# Substitutions in an antibody Fv directed at a hemerythrin family protein

The target was a hemerythrin family protein from Comamonadaceae.

Target sequence: MNIEWKDSYLVGDGRIDSQHRHLFKLADLVVNAPDQNEFRLAAMQLYGYMRTHFADEEILMRTSNYPAYHEHQQLHNELLTRFNAISHSFAQGVWNKDEILAFMTTWLLEHIGQEDAKIAAYIRQQSP

Starting Fv, numbered sequentially along each chain: VH: EVQLVESGGGLVQPGGSLRLSCAASGFNISYFDMHWVRQAPGKGLEWVASIRMFRGRTYYADSVKGRFTISADTSKNTAYLQMNSLRAEDTAVYYCARFNTKSLSSISFMYDYWGQGTLVTVSS VL: DIQMTQSPSSLSASVGDRVTITCRASQDIGDSLAWYQQKPGKAPKLLIYSATSLESGVPSRFSGSRSGTDFTLTISSLQPEDFATYYCQQFDYDSGVVTFGQGTKVEIK

A model of the two together, with the target as the first chain:
């Protein structure tokens, strides 16, 4: 099946682009976890990697003088907040694989495919 | 158990307005894309509008752009379709449906749950 | 601007028959195609997702296949409850547009 990785997702920074590809792998581990213990391990890995990835993106935005830096950082905070809400529901035994799948699909496609692509477009426009 | 219940259909004159509601239970609509799909009497399925809850992006079929507005109230777990400037060709059963994928390894979006529909009749 | 051409528009068949319905996409859509069954007065019901994957609770006599841009729904041995209208569906993520095939009505002979 094809899908979904597109050249328009590339930011043009090798580290960030490699991180995006790894995020797809970690999300797959979360969705396909065979039991609750494996889910917790995968979710911890994904959460930690999301924080690292967002920090590196924020550095890139600052060093390139990206004008919508503050707005994009707020999107990062919203994503972390949503992930924590799902984790809280799971800890209380009230979680739904469909909701986890929908969250991961949405943030992978919308954030990486659309919002991060705006960073790439800005950086390309600034190059002589 | 996932359920979607549409309401708000009825008889309306051309040029009139109606607001459809889709009350969701068994899941949180803030994580999903929600769609309206209609079916005119004796005809096939036609997608009408969608809302991507992540950033609230909305999409419309060309036949309804400028006349219909999809929205949601996540505190009520309900999606809405505001229909203005109604025409005879808008006569249909309107379904609310949840839109998702079954897998991240092979992303393919489809409607996994549907409501039972609400009839809108636009007639003089 | 992806178009889905579904055929036939209707067919008549007897219980036990093998039934084949096709949808053709106007361009490469990978495996991003779903099939639905709709009985009169009812909402559509998902049968197949990702071109070939059977939805939970759907009988194994239903199967989906793909060859390039041609997609096929097969009912290996038609049962009385299978007389219905069938639709294929595609979604273009970038445009947000959903496209259904025109439908195939399967009628009792």
């Amino acid at each position: 099946m094809n899908i979904e990785w597109k050249d328009s997702y590339l930011v043009g920074d090798g580290r960030i682009d490699s991180q995006h590809r790894h995020l797809f792998k970690l999300a797959d581990l979360v969705v396909n976890a065979p039991d609750q213990n494996e889910f917790r391990l995968a979710a911890m890995q994904l959460y930690g990697y999301m924080r690292t990835h967002f920090a590196d993106e924020e550095i890139l935005m600052r060093t390139s003088n990206y004008p919508a830096y503050h707005e994009h950082q707020q999107l990062h905070n919203e994503l972390l907040t949503r992930f924590n809400a799902i984790s809280h529901s799971f800890a209380q035994g009230v979680w739904n694989k469909d909701e986890i799948l929908a969250f991961m699909t949405t943030w992978l496609l919308e954030h990486i495919g659309q919002e991060d692509a705006k960073i790439a477009a800005y950086i390309r426009q600034q190059s002589p | 158990e996932v359920q979607l219940v549409e309401s708000g259909g009825g008889l309306v004159q051309p040029g009139g307005s109606l607001r459809l509601s889709c009350a969701a239970s068994g899941f949180n609509i803030s994580y999903f894309d929600m769609h309206w799909v209609r079916q005119a009497p004796g005809k096939g399925l036609e997608w009408v509008a969608s809302i991507r809850m992540f950033r609230g992006r909305t999409y419309y079929a060309d036949s309804v752009k400028g006349r219909f507005t999809i929205s949601a109230d996540t505190s009520k777990n309900t999606a809405y379709l505001q229909m203005n400037s109604l025409r005879a060709e808008d006569t249909a059963v309107y379904y609310c449906a949840r839109f998702n994928t079954k897998s991240l390894s092979s992303i393919s979006f489809m409607y996994d749950y549907w409501g039972q529909g609400t009839l809108v009749t636009v007639s003089s | 601007d992806i178009q889905m051409t579904q055929s036939p528009s209707s067919l008549s068949a007897s219980v036990g028959d093998r039934v084949t319905i096709t949808c053709r996409a106007s361009q490469d859509i990978g495996d991003s195609l779903a099939w639905y069954q709709q009985k009169p007065g009812k909402a559509p019901k998902l049968l197949i997702y990702s071109a070939t994957s059977l939805e939970s609770g759907v009988p194994s006599r239903f199967s989906g296949s793909r060859s390039g841009t041609d997609f096929t729904l097969t009912i290996s041995s038609l049962q009385p409850e299978d007389f219905a209208t069938y639709y294929c569906q595609q979604f273009d993520y970038d445009s947000g547009v959903v496209t259904f095939g025109q439908g195939t009505k399967v009628e009792i002979k």

All structures and binding effects were computed rather than measured.

## Light-chain Tyr93→Phe

Light-chain Tyr93→Phe, in CDR-L3, yielded a binder predicted to grip the target more firmly than the starting design. The tyrosine had rested on target Leu109 and hydrogen-bonded to Glu110. Phenylalanine packed against both and against Gln114, suggesting that the ring mattered more than the hydroxyl. This mutant became the running best.

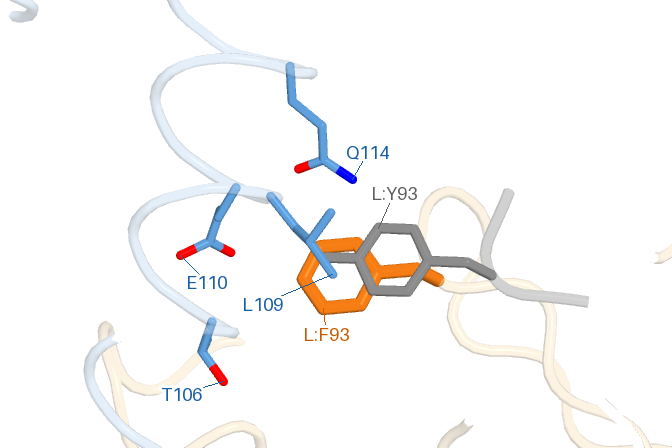
Light-chain Tyr93→Phe beside target Leu109, Glu110 and Gln114, with the old side chain gray, the new one orange and target residues blue. Only one of the repeated predictions is pictured each time, with dashes for its possible hydrogen bonds; the discussion ignores those that don't recur across predictions.

## Heavy-chain Asn28→Asp

Heavy-chain Asn28→Asp, in CDR-H1, improved predicted binding and was carried forward. A backbone hydrogen bond to target Glu99 gave way to a glancing contact, so the local interactions did not explain the gain.

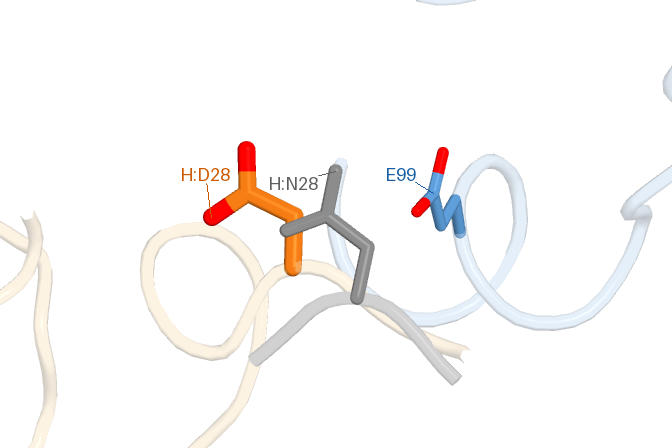
Heavy-chain Asn28→Asp beside target Glu99.

## Heavy-chain Gly26→Tyr

With heavy-chain Gly26→Tyr installed in CDR-H1, the mutant was predicted to be a roughly equivalent binder. Glycine had only grazed target Asn96, and tyrosine found no lasting partner, consistent with a peripheral position. The running best was unchanged.

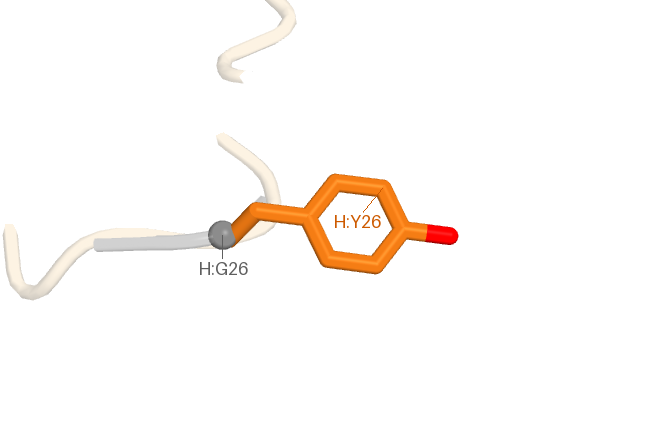
Heavy-chain Gly26→Tyr, with no target residue near enough to draw.

## Heavy-chain Tyr31→Arg

Heavy-chain Tyr31→Arg, in CDR-H1, gave a far weaker predicted grip than the running best and was discarded. Tyrosine had lain against target Arg82, Ile86 and Glu99, with hydrogen bonds to the Arg82 backbone and Thr106. Arginine lost those bonds and placed its positive charge near Arg82, costs that probably outweighed its new salt bridge to Glu99.

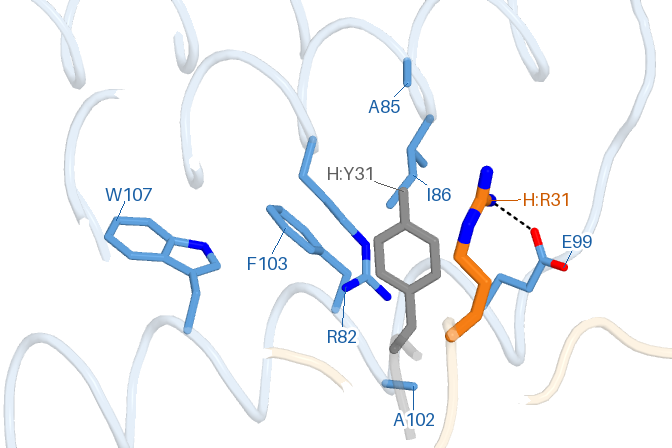
Heavy-chain Tyr31→Arg among target Arg82, Ile86 and Glu99.

## Heavy-chain Phe54→Lys

Heavy-chain Phe54→Lys, in CDR-H2, made predicted binding far worse and was rejected. The ring had nestled against target Trp107, Glu110, His111 and Glu115. The mutant could not be placed reliably, but a flexible, charged side chain plausibly filled this site poorly despite the nearby glutamates.

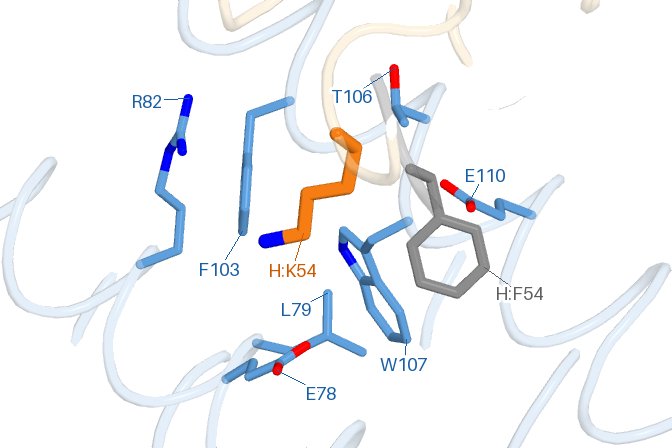
Heavy-chain Phe54→Lys near target Leu79, Arg82, Trp107 and Glu110.

## Heavy-chain Tyr31→Thr/Phe99→Leu/Thr101→Asn/Ser106→Gln

With heavy-chain Tyr31→Thr/Phe99→Leu/Thr101→Asn/Ser106→Gln installed, the mutant was predicted to be a superior binder and became the running best. In CDR-H1, the smaller Thr31 hydrogen-bonded to target Arg82, fitted against Glu99, Ala102 and Phe103, and made backbone hydrogen bonds to Thr106 and Trp107. In CDR-H3, Asn101 exchanged packing on target Leu101 and Thr105 for a hydrogen bond to Thr105. Heavy-chain position 99 still had no steady contact, and position 106 remained marginal.

Elsewhere, heavy-chain Asp28 gained a salt bridge to target Arg82, and heavy-chain Ser105 paired its backbone with that of target Glu4. A better-seated CDR-H1 may have contributed, but no single substitution could be credited.

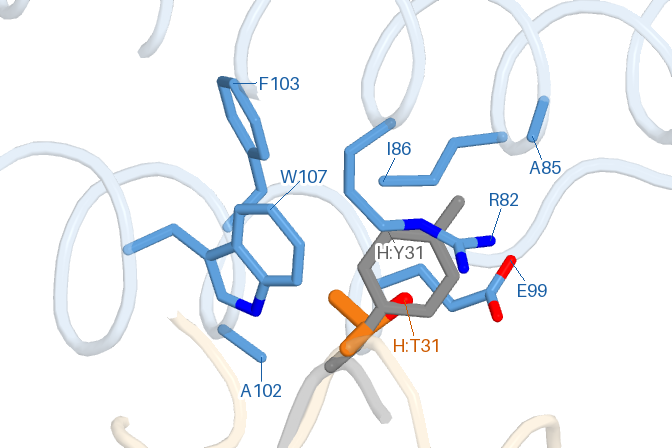
Heavy-chain Tyr31→Thr among target Arg82, Glu99, Phe103 and Trp107.

## Heavy-chain Ser30→Gly/Asp33→Leu/Gln106→Leu and light-chain Ser32→Phe

Heavy-chain Ser30→Gly/Asp33→Leu/Gln106→Leu with light-chain Ser32→Phe yielded a binder expected to hold the target far less firmly, and none was kept. Heavy-chain Ser30 had made a backbone hydrogen bond to target Trp107, heavy-chain Asp33 had touched target Thr106, and light-chain Ser32 had bonded to target Lys6. No dependable complex emerged to show which change was responsible.

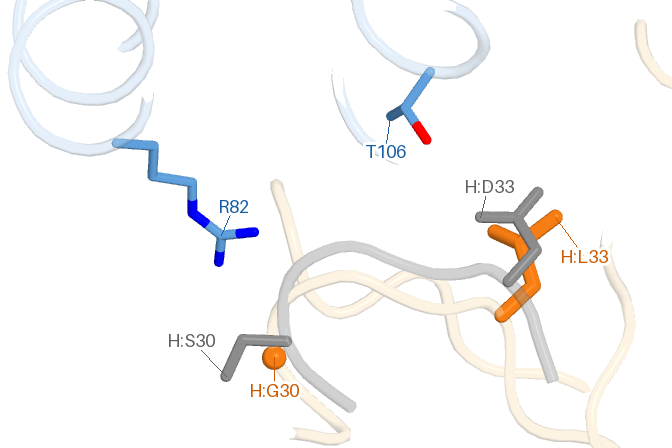
Heavy-chain Ser30→Gly/Asp33→Leu near target Arg82 and Thr106.

## Heavy-chain Asp33→Thr/Tyr59→Val/Ser105→Arg and light-chain Asp94→Lys

Heavy-chain Asp33→Thr/Tyr59→Val/Ser105→Arg with light-chain Asp94→Lys worsened computed binding, leaving the running best in place. Heavy-chain Arg105 kept the backbone bond to target Glu4 and added a salt bridge to target Asp28, while heavy-chain Thr33 lost contact with target Thr106. The other two positions had been marginal. Target Arg82 lost its bonds to heavy-chain Asp28 and Thr31, as did target Trp107 to heavy-chain Ser30. Disruption of this CDR-H1 network may have outweighed the gains.

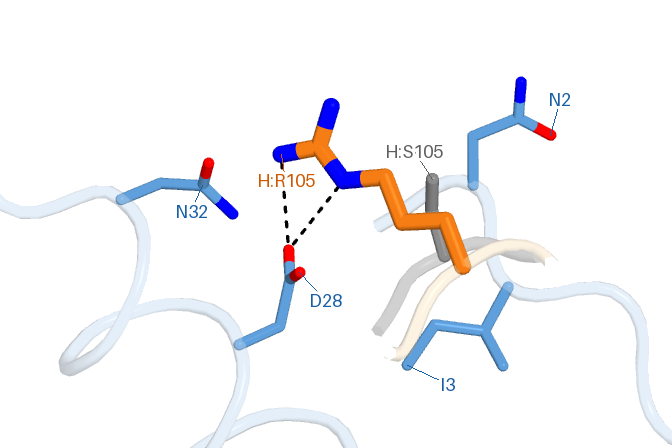
Heavy-chain Ser105→Arg near target Asn2, Ile3 and Asp28.

## Heavy-chain Phe32→Glu/Arg55→Thr/Leu99→Lys and light-chain Phe93→Trp

Carrying heavy-chain Phe32→Glu/Arg55→Thr/Leu99→Lys and light-chain Phe93→Trp, the mutant was predicted to be a far inferior binder and was dropped. Heavy-chain Phe32 had covered target Asp98, Glu99 and Ala102, heavy-chain Arg55 had paired with target Glu115, and light-chain Phe93 had met target Thr106, Leu109 and Glu110. Repulsion between acidic residues and a lost salt bridge were plausible causes, although the binding geometry was unresolved.

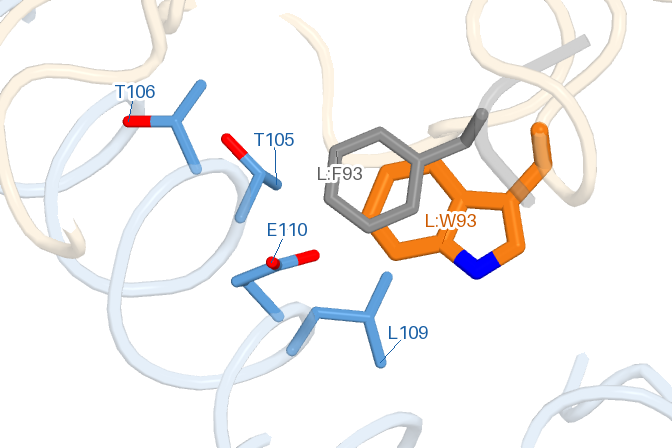
Light-chain Phe93→Trp, overlaid on the earlier design's pose, near target Thr106, Leu109 and Glu110.

## Heavy-chain Thr31→Tyr/Arg52→Ser/Asn100→Glu/Ile107→Leu

Heavy-chain Thr31→Tyr/Arg52→Ser/Asn100→Glu/Ile107→Leu produced a much looser predicted grip and was not retained. Heavy-chain Arg52 had formed a salt bridge with target Glu110, heavy-chain Asn100 had bonded to the target backbone at Asp98 and Ala102, and heavy-chain Ile107 had contacted target Tyr9, Phe24 and Thr105. Since tyrosine had been tolerated at position 31 earlier, a more negative charge facing an acidic surface seemed a likelier cause, though no reliable structure was available to support this.

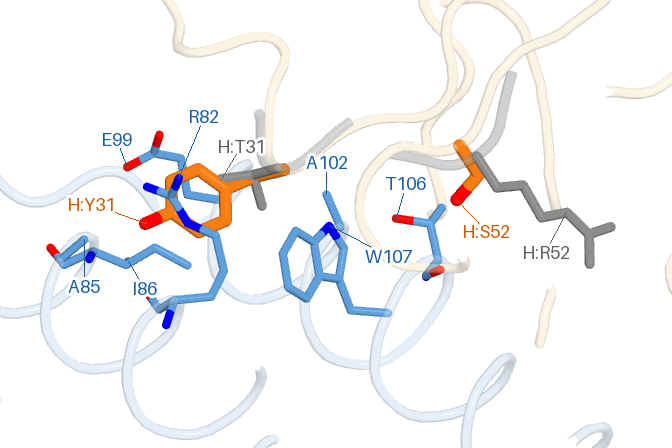
Heavy-chain Thr31→Tyr/Arg52→Ser, overlaid on the earlier design's pose, near target Arg82, Glu99 and Thr106.

## Heavy-chain Phe32→Ile

Heavy-chain Phe32→Ile, in CDR-H1, made modelled binding far worse and was rejected. Isoleucine only brushed target Asp98, Glu99 and Ala102, where the ring had packed, and the CDR-H1 network was lost. Hydrophobicity alone was apparently insufficient without the reach and flat face of phenylalanine.

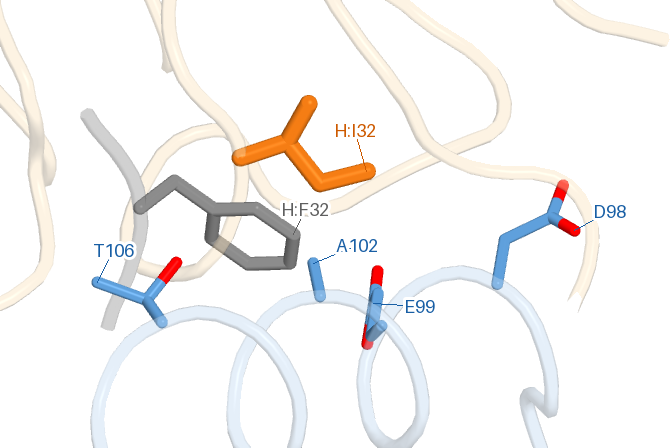
Heavy-chain Phe32→Ile beside target Asp98, Glu99 and Ala102.

## Heavy-chain Phe32→Tyr/Arg55→Tyr/Arg57→Tyr/Phe109→Tyr

With heavy-chain Phe32→Tyr/Arg55→Tyr/Arg57→Tyr/Phe109→Tyr installed, the mutant was predicted to be a much poorer binder and was set aside. The CDR-H2 arginines had formed salt bridges with target Glu115 and Glu110, which neutral tyrosines could not reproduce. The added hydroxyls might also have disturbed packing near target Ala102 and Thr105, but an uncertain binding mode left both explanations open.

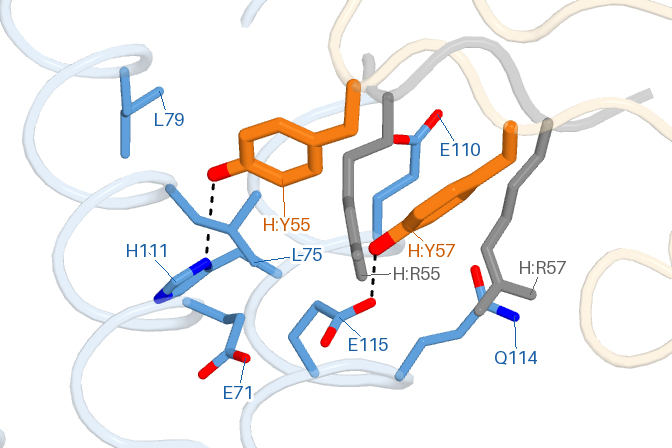
Heavy-chain Arg55→Tyr/Arg57→Tyr near target Leu75, Glu110, Gln114 and Glu115.

## Heavy-chain Ser105→Arg

Heavy-chain Ser105→Arg alone, in CDR-H3, yielded a binder predicted to grip less firmly than the running best, which stood. Arginine reached target Met1 and formed a salt bridge with target Asp28, but the backbone bond to target Glu4 disappeared, as did the CDR-H1 network. Both Arg105 mutants lost that network, suggesting that the long side chain shifted how the antibody sat.

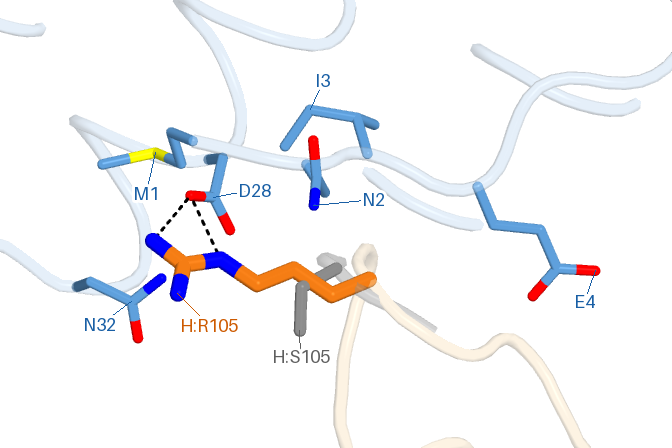
Heavy-chain Ser105→Arg near target Met1, Glu4 and Asp28.

## Light-chain Ser32→Asp

Light-chain Ser32→Asp, in CDR-L1, made predicted binding far worse and was not adopted. Serine had hydrogen-bonded to target Lys6, whereas aspartate made no stable contact despite its complementary charge. The heavy-chain CDR-H1 network was again lost, so the effect probably extended beyond this site.

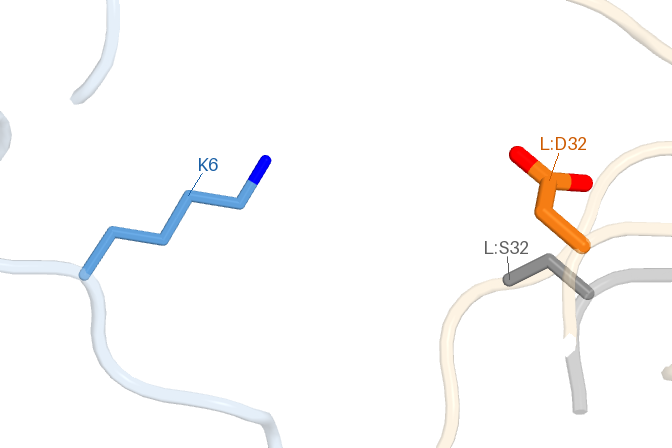
Light-chain Ser32→Asp beside target Lys6.

## The final design and the target's preferences

The overall best design combined light-chain Tyr93→Phe with heavy-chain Asn28→Asp/Tyr31→Thr/Phe99→Leu/Thr101→Asn/Ser106→Gln. It was predicted to bind far better than the starting design, through a confidently modelled interface.

Final Fv: VH: EVQLVESGGGLVQPGGSLRLSCAASGFDISTFDMHWVRQAPGKGLEWVASIRMFRGRTYYADSVKGRFTISADTSKNTAYLQMNSLRAEDTAVYYCARLNNKSLSQISFMYDYWGQGTLVTVSS VL: DIQMTQSPSSLSASVGDRVTITCRASQDIGDSLAWYQQKPGKAPKLLIYSATSLESGVPSRFSGSRSGTDFTLTISSLQPEDFATYYCQQFDFDSGVVTFGQGTKVEIK

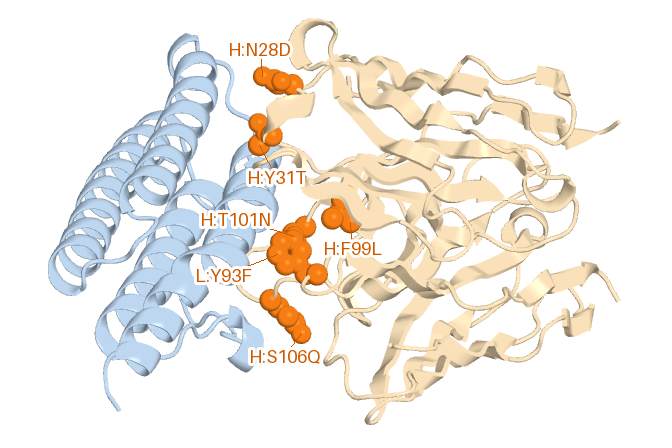
The final complex, with the target pale blue, the binder pale orange and side chains differing from the start as orange spheres.

The predictions favored phenylalanine at heavy-chain positions 32 and 54 and light-chain position 93, lying against the target's helices. They also favored compact polar partners for basic residues: heavy-chain Asp28 and Thr31 for target Arg82, and light-chain Ser32 for target Lys6. Heavy-chain arginines 52, 55, 57 and 98 matched target Glu110, Glu115 and Asp98, while heavy-chain Leu104 and Ile107 covered the hydrophobic patch around target Phe24, although none of these arginines or aliphatic residues was varied alone.

In the heavy chain, the predictions disfavored arginine at 31 or 105, isoleucine at 32 and lysine at 54; in the light chain, aspartate at 32. Overall, they favored preserving aromatic packing and the CDR-H1 bonds to target Arg82 and Trp107 over adding a salt bridge at their expense.